The starting design is an 84-residue helical minibinder set against a Staphylococcus tail assembly chaperone, possibly just one domain of it.

Target: MEIKFNGKEYELSFGFKFMNDIDKKLGMEMNQLTMGQGISMLVPNLQEANPVAIGHTILAATSHHKKAPKTDEEISEVLDQVAEEQGYESFAEDVLKELGKRSMTQSLVPKEYRQAKKAAEKK

Starting binder: SEEELRRIARRRLREFLSQPEVRRLIRAMKRYASEQGKKPTLKELMGTVILALQAFFERQKMSEPARKIFRKLLEEELREILRQ

Modelled complex:
């Protein structure tokens, strides 16, 4: 999945760097976290489509790109675009589904997100 | 005075916890933990609301001494919620 910023598309990465950045962000406020605890705290925020949480997700998921959005103003521009093109609920659901595909994070999301390809066959 | 700061922090805490967004986040974490067959820990509840808390502190322009008292009171309140 991707976001657009300054006329370029940036693929979101939900690997080790993403998890580490989220753990560090929440650990700065929570007095130290173990690996994956930040993701567990992020999941309810994504289920509620919290724009602040979506912004931090984008920041962490694009942090491996030099020219990706970094400032509050830049993230706000990306959030406006996400809201207009997809909506926060749909975007947050896609994030949860991506976390459900990865061995490292699949146990941290509800089961409904872990096997998205199987669930898509039924209404 | 310290008593004044404590009074301010208690008022702000009631305002924070009354926000629909914050109430929804607490319920969402309880549901998340329940789906795993458990109750949430204090750390999980605090972590779930921490981003909303940071935004609240900035919006209310709370002083650092008031923020310290508020965090302590919030922790006590979340412990009480866990007992229910």
């Amino acid at each position: 999945m991707e976001i657009k910023f300054n006329g370029k598309e940036y693929e979101l990465s939900f690997g080790f760097k993403f998890m580490n950045d989220i753990d560090k962000k929440l650990g700065m406020e929570m007095n130290q976290l173990t690996m994956g605890q930040g993701i567990s705290m992020l999941v309810p925020n994504l289920q509620e489509a919290n724009p602040v949480a979506i912004g931090h997700t984008i920041l962490a998921a694009t942090s491996h790109h030099k020219k990706a959005p970094k400032t509050d103003e830049e993230i706000s521009e990306v959030l406006d675009q996400v809201a207009e093109e997809q909506g926060y609920e749909s975007f947050a659901e896609d994030v949860l589904k991506e976390l459900g595909k990865r061995s490292m994070t699949q146990s941290l999301v509800p089961k409904e997100y872990r096997q998205a390809k199987k669930a898509a066959e039924k209404k | 005075s310290e008593e004044e700061l404590r009074r301010i922090a208690r008022r702000r805490l009631r305002e924070f916890l009354s926000q629909p967004e914050v109430r929804r986040l607490i319920r969402a974490m309880k549901r998340y933990a329940s789906e795993q067959g458990k109750k949430p820990t204090l750390k999980e509840l605090m972590g779930t609301v921490i981003l909303a808390l940071q935004a609240f502190f900035e919006r209310q322009k709370m002083s650092e001494p008031a923020r310290k008292i508020f965090r302590k009171l919030l922790e006590e309140e979340l412990r009480e919620i866990l007992r229910q």

Binder helix 2 lies along target P44 and E48 and reaches toward target P110, while helix 3 rests against target L26, E29 and H56. All structures and binding effects here are a model's plausible guesses, not measurements. Each mutant is compared with the reference, the best design up to that point. Replacements always name binder residues.

## Mutant 1

What does R71L do in helix 4?

Prediction: It is very harmful, and the model can no longer place the binder with confidence. The arginine only grazes target E29, so its contacts do not explain so large a loss.

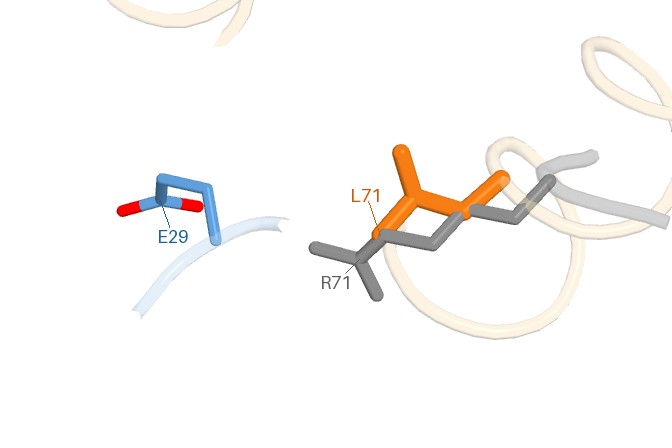
R71L near target E29, with the old side chain gray, the new one orange and target residues blue. The close-ups each come from a single predicted structure, whose polar contacts are dashed; the text counts only contacts that most of the models share.

## Mutant 2

How does Q36M fare in helix 2?

Prediction: This is a far better predicted binder and becomes the reference. Glutamine hardly reaches target S107, whereas methionine nestles against target L108, V109 and P110, a nonpolar patch that probably suits its flexible, greasy chain. Binder E35 also gains a hydrogen bond to target Q47.

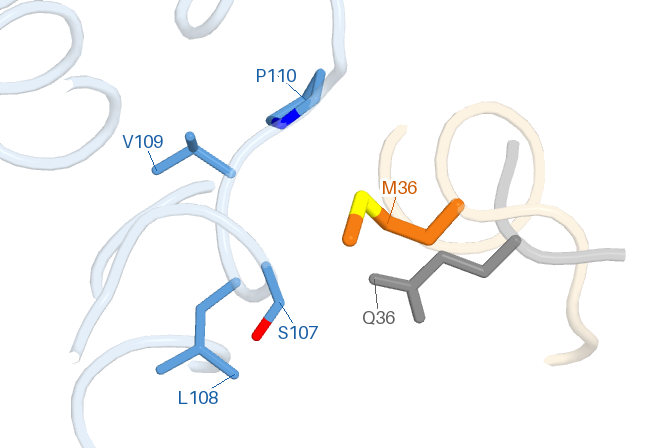
Q36M beside target S107, L108, V109 and P110.

## Mutant 3

What follows from K43M in helix 3?

Prediction: The replacement is computed to be unfavorable and is dropped. Lysine lies against target M30, L33 and M41, but methionine keeps only M41. Binder Q54 also stops leaning on target E29. This position may prefer a polar tip.

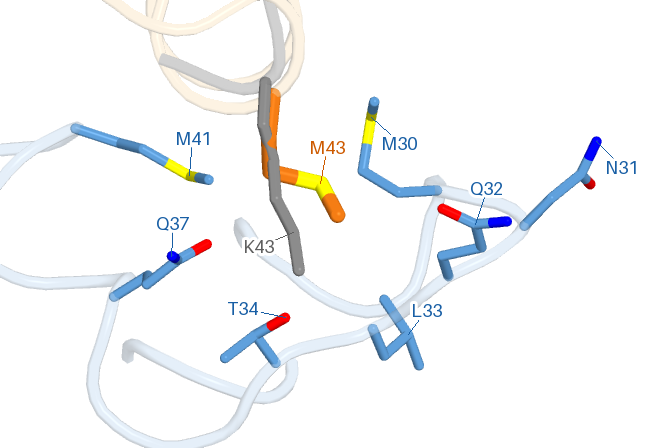
K43M with target M30, L33, Q37 and M41 among the residues drawn.

## Mutant 4

What about A52N in helix 3?

Prediction: It is helpful and is carried forward. Alanine has no consistent contact, while asparagine hydrogen-bonds to target N50. A compact polar group seems to suit this spot, even though binder K43 loses touch with target M41.

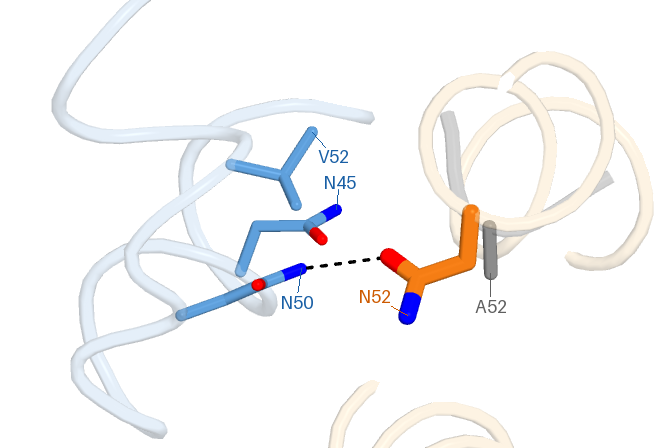
A52N near target N45, N50 and V52.

## Mutant 5

How does M29Y+Q54I compare?

Prediction: The pair is computed to be favorable and joins the reference. Tyrosine rests on target P44, as methionine did. Isoleucine stays against target E29 but gives up glutamine's hydrogen bond, while binder R71 gains one to the E29 backbone. Neither replacement can be credited alone.

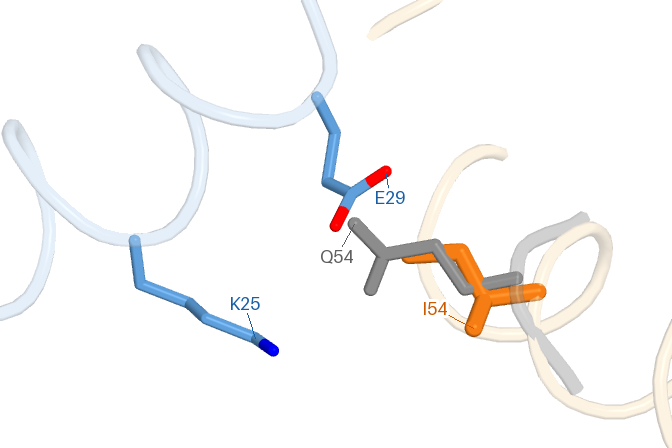
Q54I beside target K25 and E29.

## Mutant 6

What comes of E35K+E44N?

Prediction: It is harmless but no gain, so the reference stands. Lysine turns a like-charge encounter with target E112 into a salt bridge, but loses the hydrogen bond to target Q47. Asparagine adds a hydrogen bond to target Q37. These exchanges may simply balance.

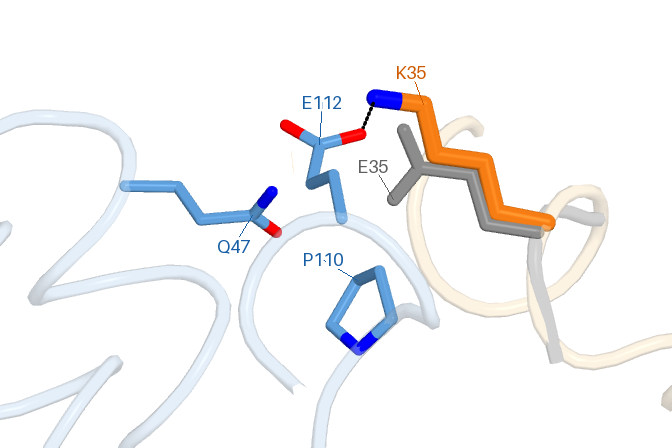
E35K with target Q47, P110 and E112.

## Mutant 7

What is the effect of L51I in helix 3?

Prediction: The mutant is a far poorer predicted binder and is set aside. Leucine fits against target L26, A53 and H56. Isoleucine leaves H56 and shifts toward target L42 and V52. Both are equally greasy, so shape is the likely cause, with isoleucine branching closer to the backbone.

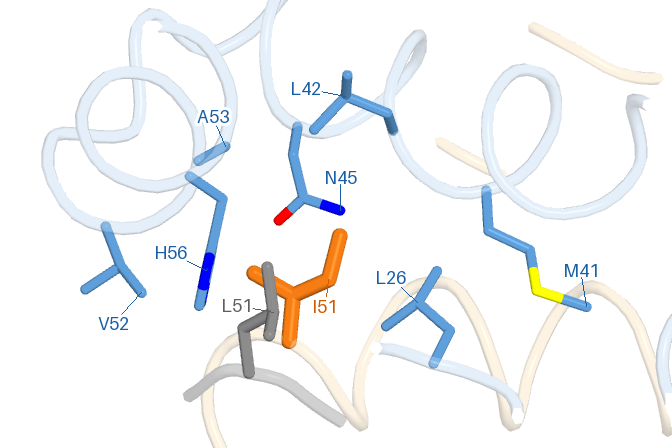
L51I among target L26, L42, V52, A53 and H56.

## Mutant 8

What does the charge reversal K43E do?

Prediction: It is about neutral and is not kept. Lysine's hydrogen bond to the backbone of target Q32 disappears, and glutamate only brushes target M30, L33, Q37 and M41. Lost contact alone therefore cannot explain K43M; polarity may matter more here.

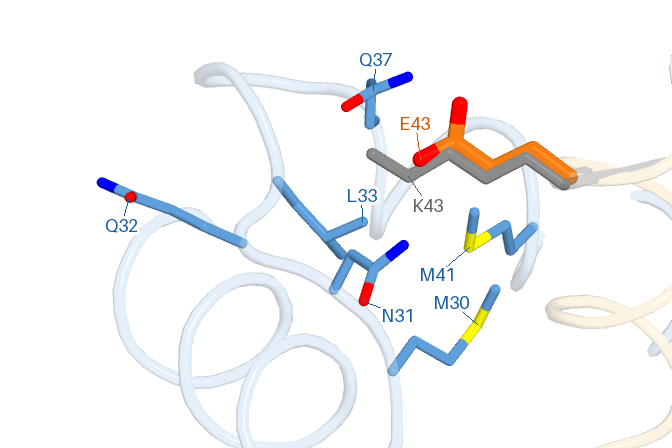
K43E near target M30, Q32, L33, Q37 and M41.

## Mutant 9

How does E44P fare in helix 3?

Prediction: Computed binding hardly changes, and the reference stays. Glutamate skims target S40 and M41, and proline skims only M41. There seems to be little to lose at this edge, and proline is often tolerated near the start of a helix.

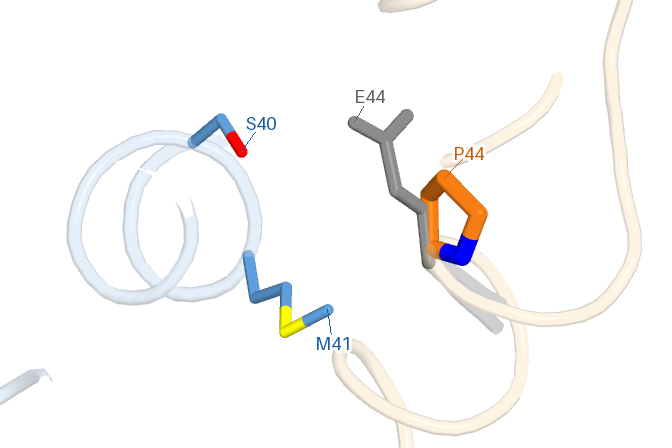
E44P beside target S40 and M41.

## Mutant 10

What happens with M36Y+R71N?

Prediction: The pair is computed to be strongly unfavorable and is discarded. Tyrosine trades methionine's nonpolar contacts for hydrogen bonds to target R114 and the backbone of target S107, L108 and V109. Asparagine loses arginine's salt bridge and backbone hydrogen bond with target E29. Either loss could be responsible.

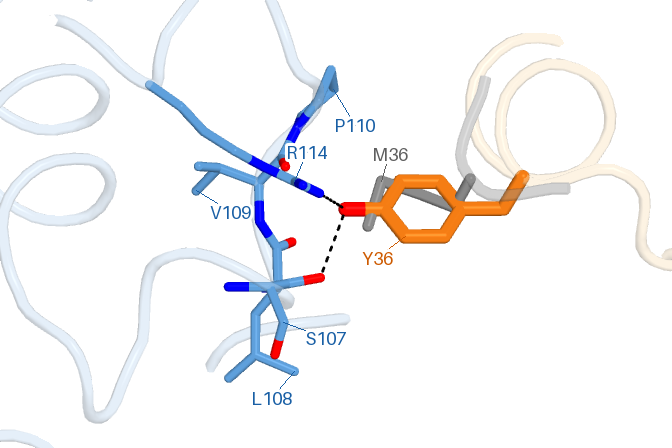
M36Y with target S107, L108, V109, P110 and R114.

## Mutant 11

How does E44G+L51F compare?

Prediction: It is harmless, without displacing the reference. Glycine remains at the fringe of target M41. Phenylalanine keeps leucine's partners, target L26, A53 and H56, and adds target L42 and N45. The pocket apparently has room for a ring that preserves those contacts.

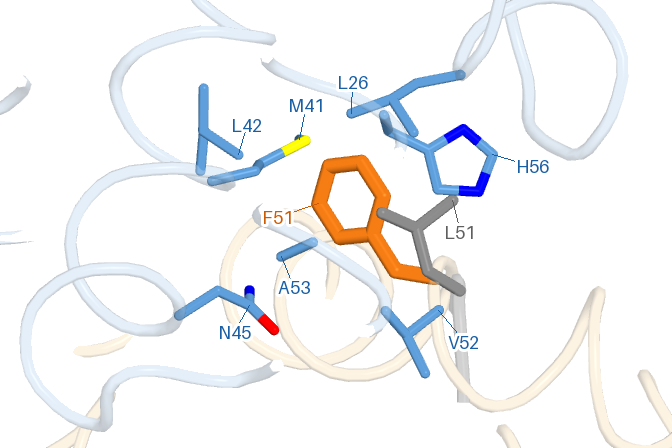
L51F among target L26, L42, N45, A53 and H56.

## Mutant 12

What about N52Y?

Prediction: This is a poorer predicted binder, so asparagine stays. Tyrosine still hydrogen-bonds to target N50 and also presses against it and target V52, while binder L25 shifts from target E48 to P44. The added bulk may disturb how the helices sit.

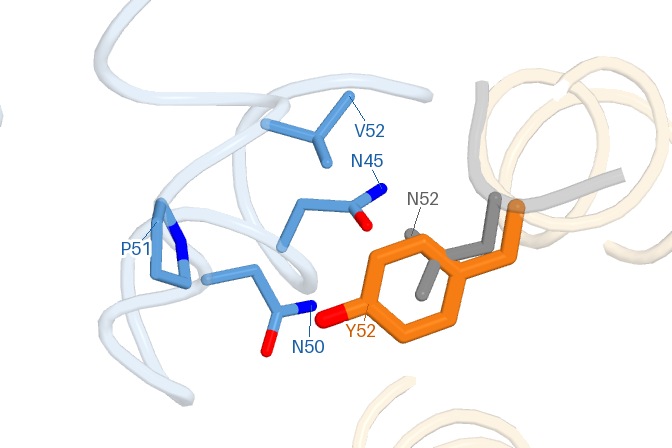
N52Y near target N45, N50, P51 and V52.

## Mutant 13

What follows from L51R?

Prediction: It is very harmful and is not adopted. Arginine keeps target H56 but abandons target L26 and A53, approaching the like-charged target K25. It forms a salt bridge with target E29, while binder R71 loses its own bonds there. A charge seems a poor substitute for leucine's nonpolar fit.

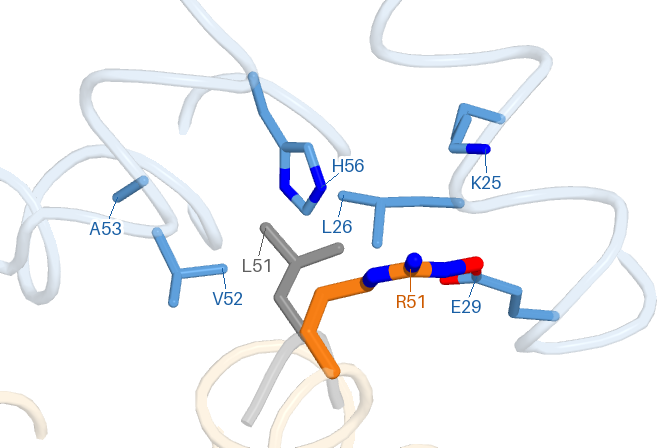
L51R with target K25, L26, E29, A53 and H56.

## Mutant 14

What does I50N do in helix 3?

Prediction: The replacement is computed to be roughly neutral and is left out. Isoleucine lies against target E29 and M30, whereas asparagine hydrogen-bonds to the backbone of target L26, perhaps compensating. Binder R71 loses its backbone hydrogen bond to target E29 but retains the salt bridge.

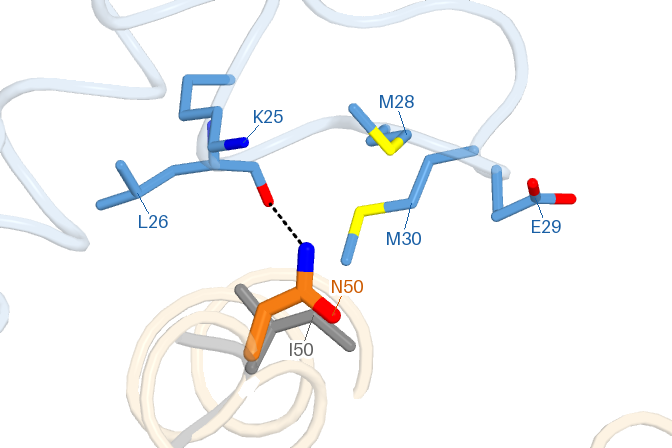
I50N near target K25, L26, M28, E29 and M30.

## Mutant 15

How does R31H fare in helix 2?

Prediction: It is harmless, and the reference is unchanged. Arginine's salt bridge with target E48 vanishes, and histidine finds no lasting partner. Binder R24 also pairs with target E48, which may make this bridge dispensable.

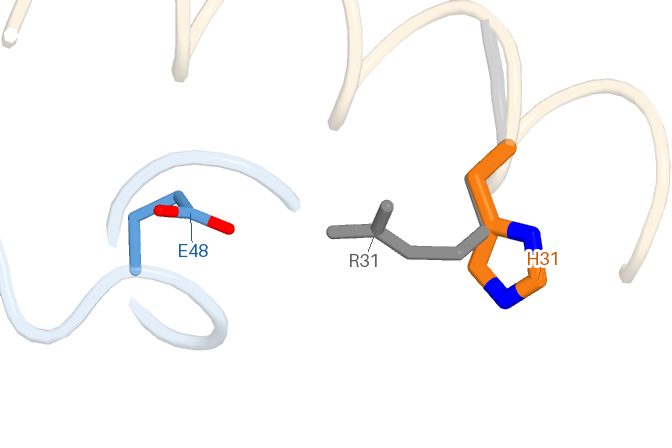
R31H beside target E48.

## Mutant 16

What comes of M36K+F57L?

Prediction: The mutant is a much poorer predicted binder and is rejected. Lysine hydrogen-bonds to the backbone of target S107 but gives up methionine's nonpolar patch, and binder Y32 slips off target S40 and P110. Position 57 has no regular target contact with either side chain. M36K is the likelier cause, though F57L could affect the binder's fold.

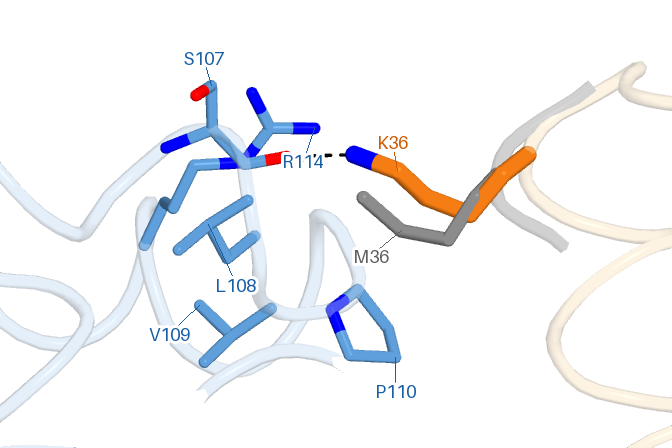
M36K with target S107, L108, V109, P110 and R114.

## The resulting design

The best design overall is mutant 5, carrying M29Y+Q36M+A52N+Q54I. It is a far better predicted binder than the start, with a confidently modelled interface.

Final binder: SEEELRRIARRRLREFLSQPEVRRLIRAYKRYASEMGKKPTLKELMGTVILNLIAFFERQKMSEPARKIFRKLLEEELREILRQ

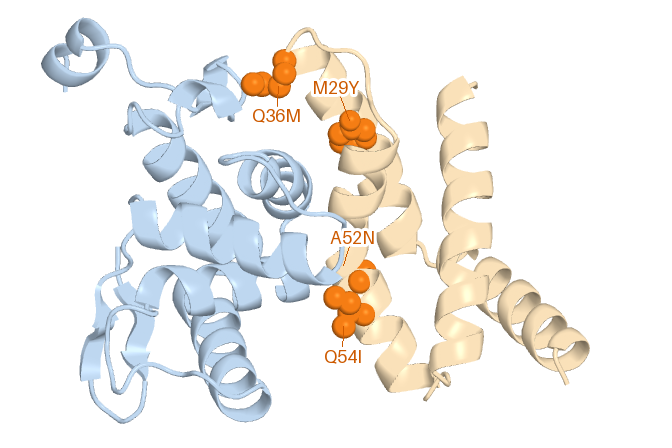
The whole final complex, with the target pale blue, the binder pale orange and side chains that differ from the start as orange spheres.

## What this target wants

The predictions favor methionine at binder position 36, against target L108, V109 and P110, and leucine at 51, against target L26, A53 and H56. Phenylalanine at 51 appears acceptable, though it was tried only alongside E44G. They also favor a compact asparagine at 52, bonding to target N50, and arginine at 71, near target E29.

Binder Y29 and I54 are favored as a pair. Binder L25, Y32 and T48 contact the stretch around target P44 and N45, but were never varied. Positions 31, 35, 44 and 50 look more forgiving, and 43 accepts either charge.

The predictions argue against isoleucine or arginine at 51, tyrosine at 52, methionine at 43 and leucine at 71. Tyrosine and lysine at 36 are also suspect, although each came with another replacement. Overall, they favor keeping well-fitted nonpolar contacts at 36 and 51 over trading them for hydrogen bonds or salt bridges.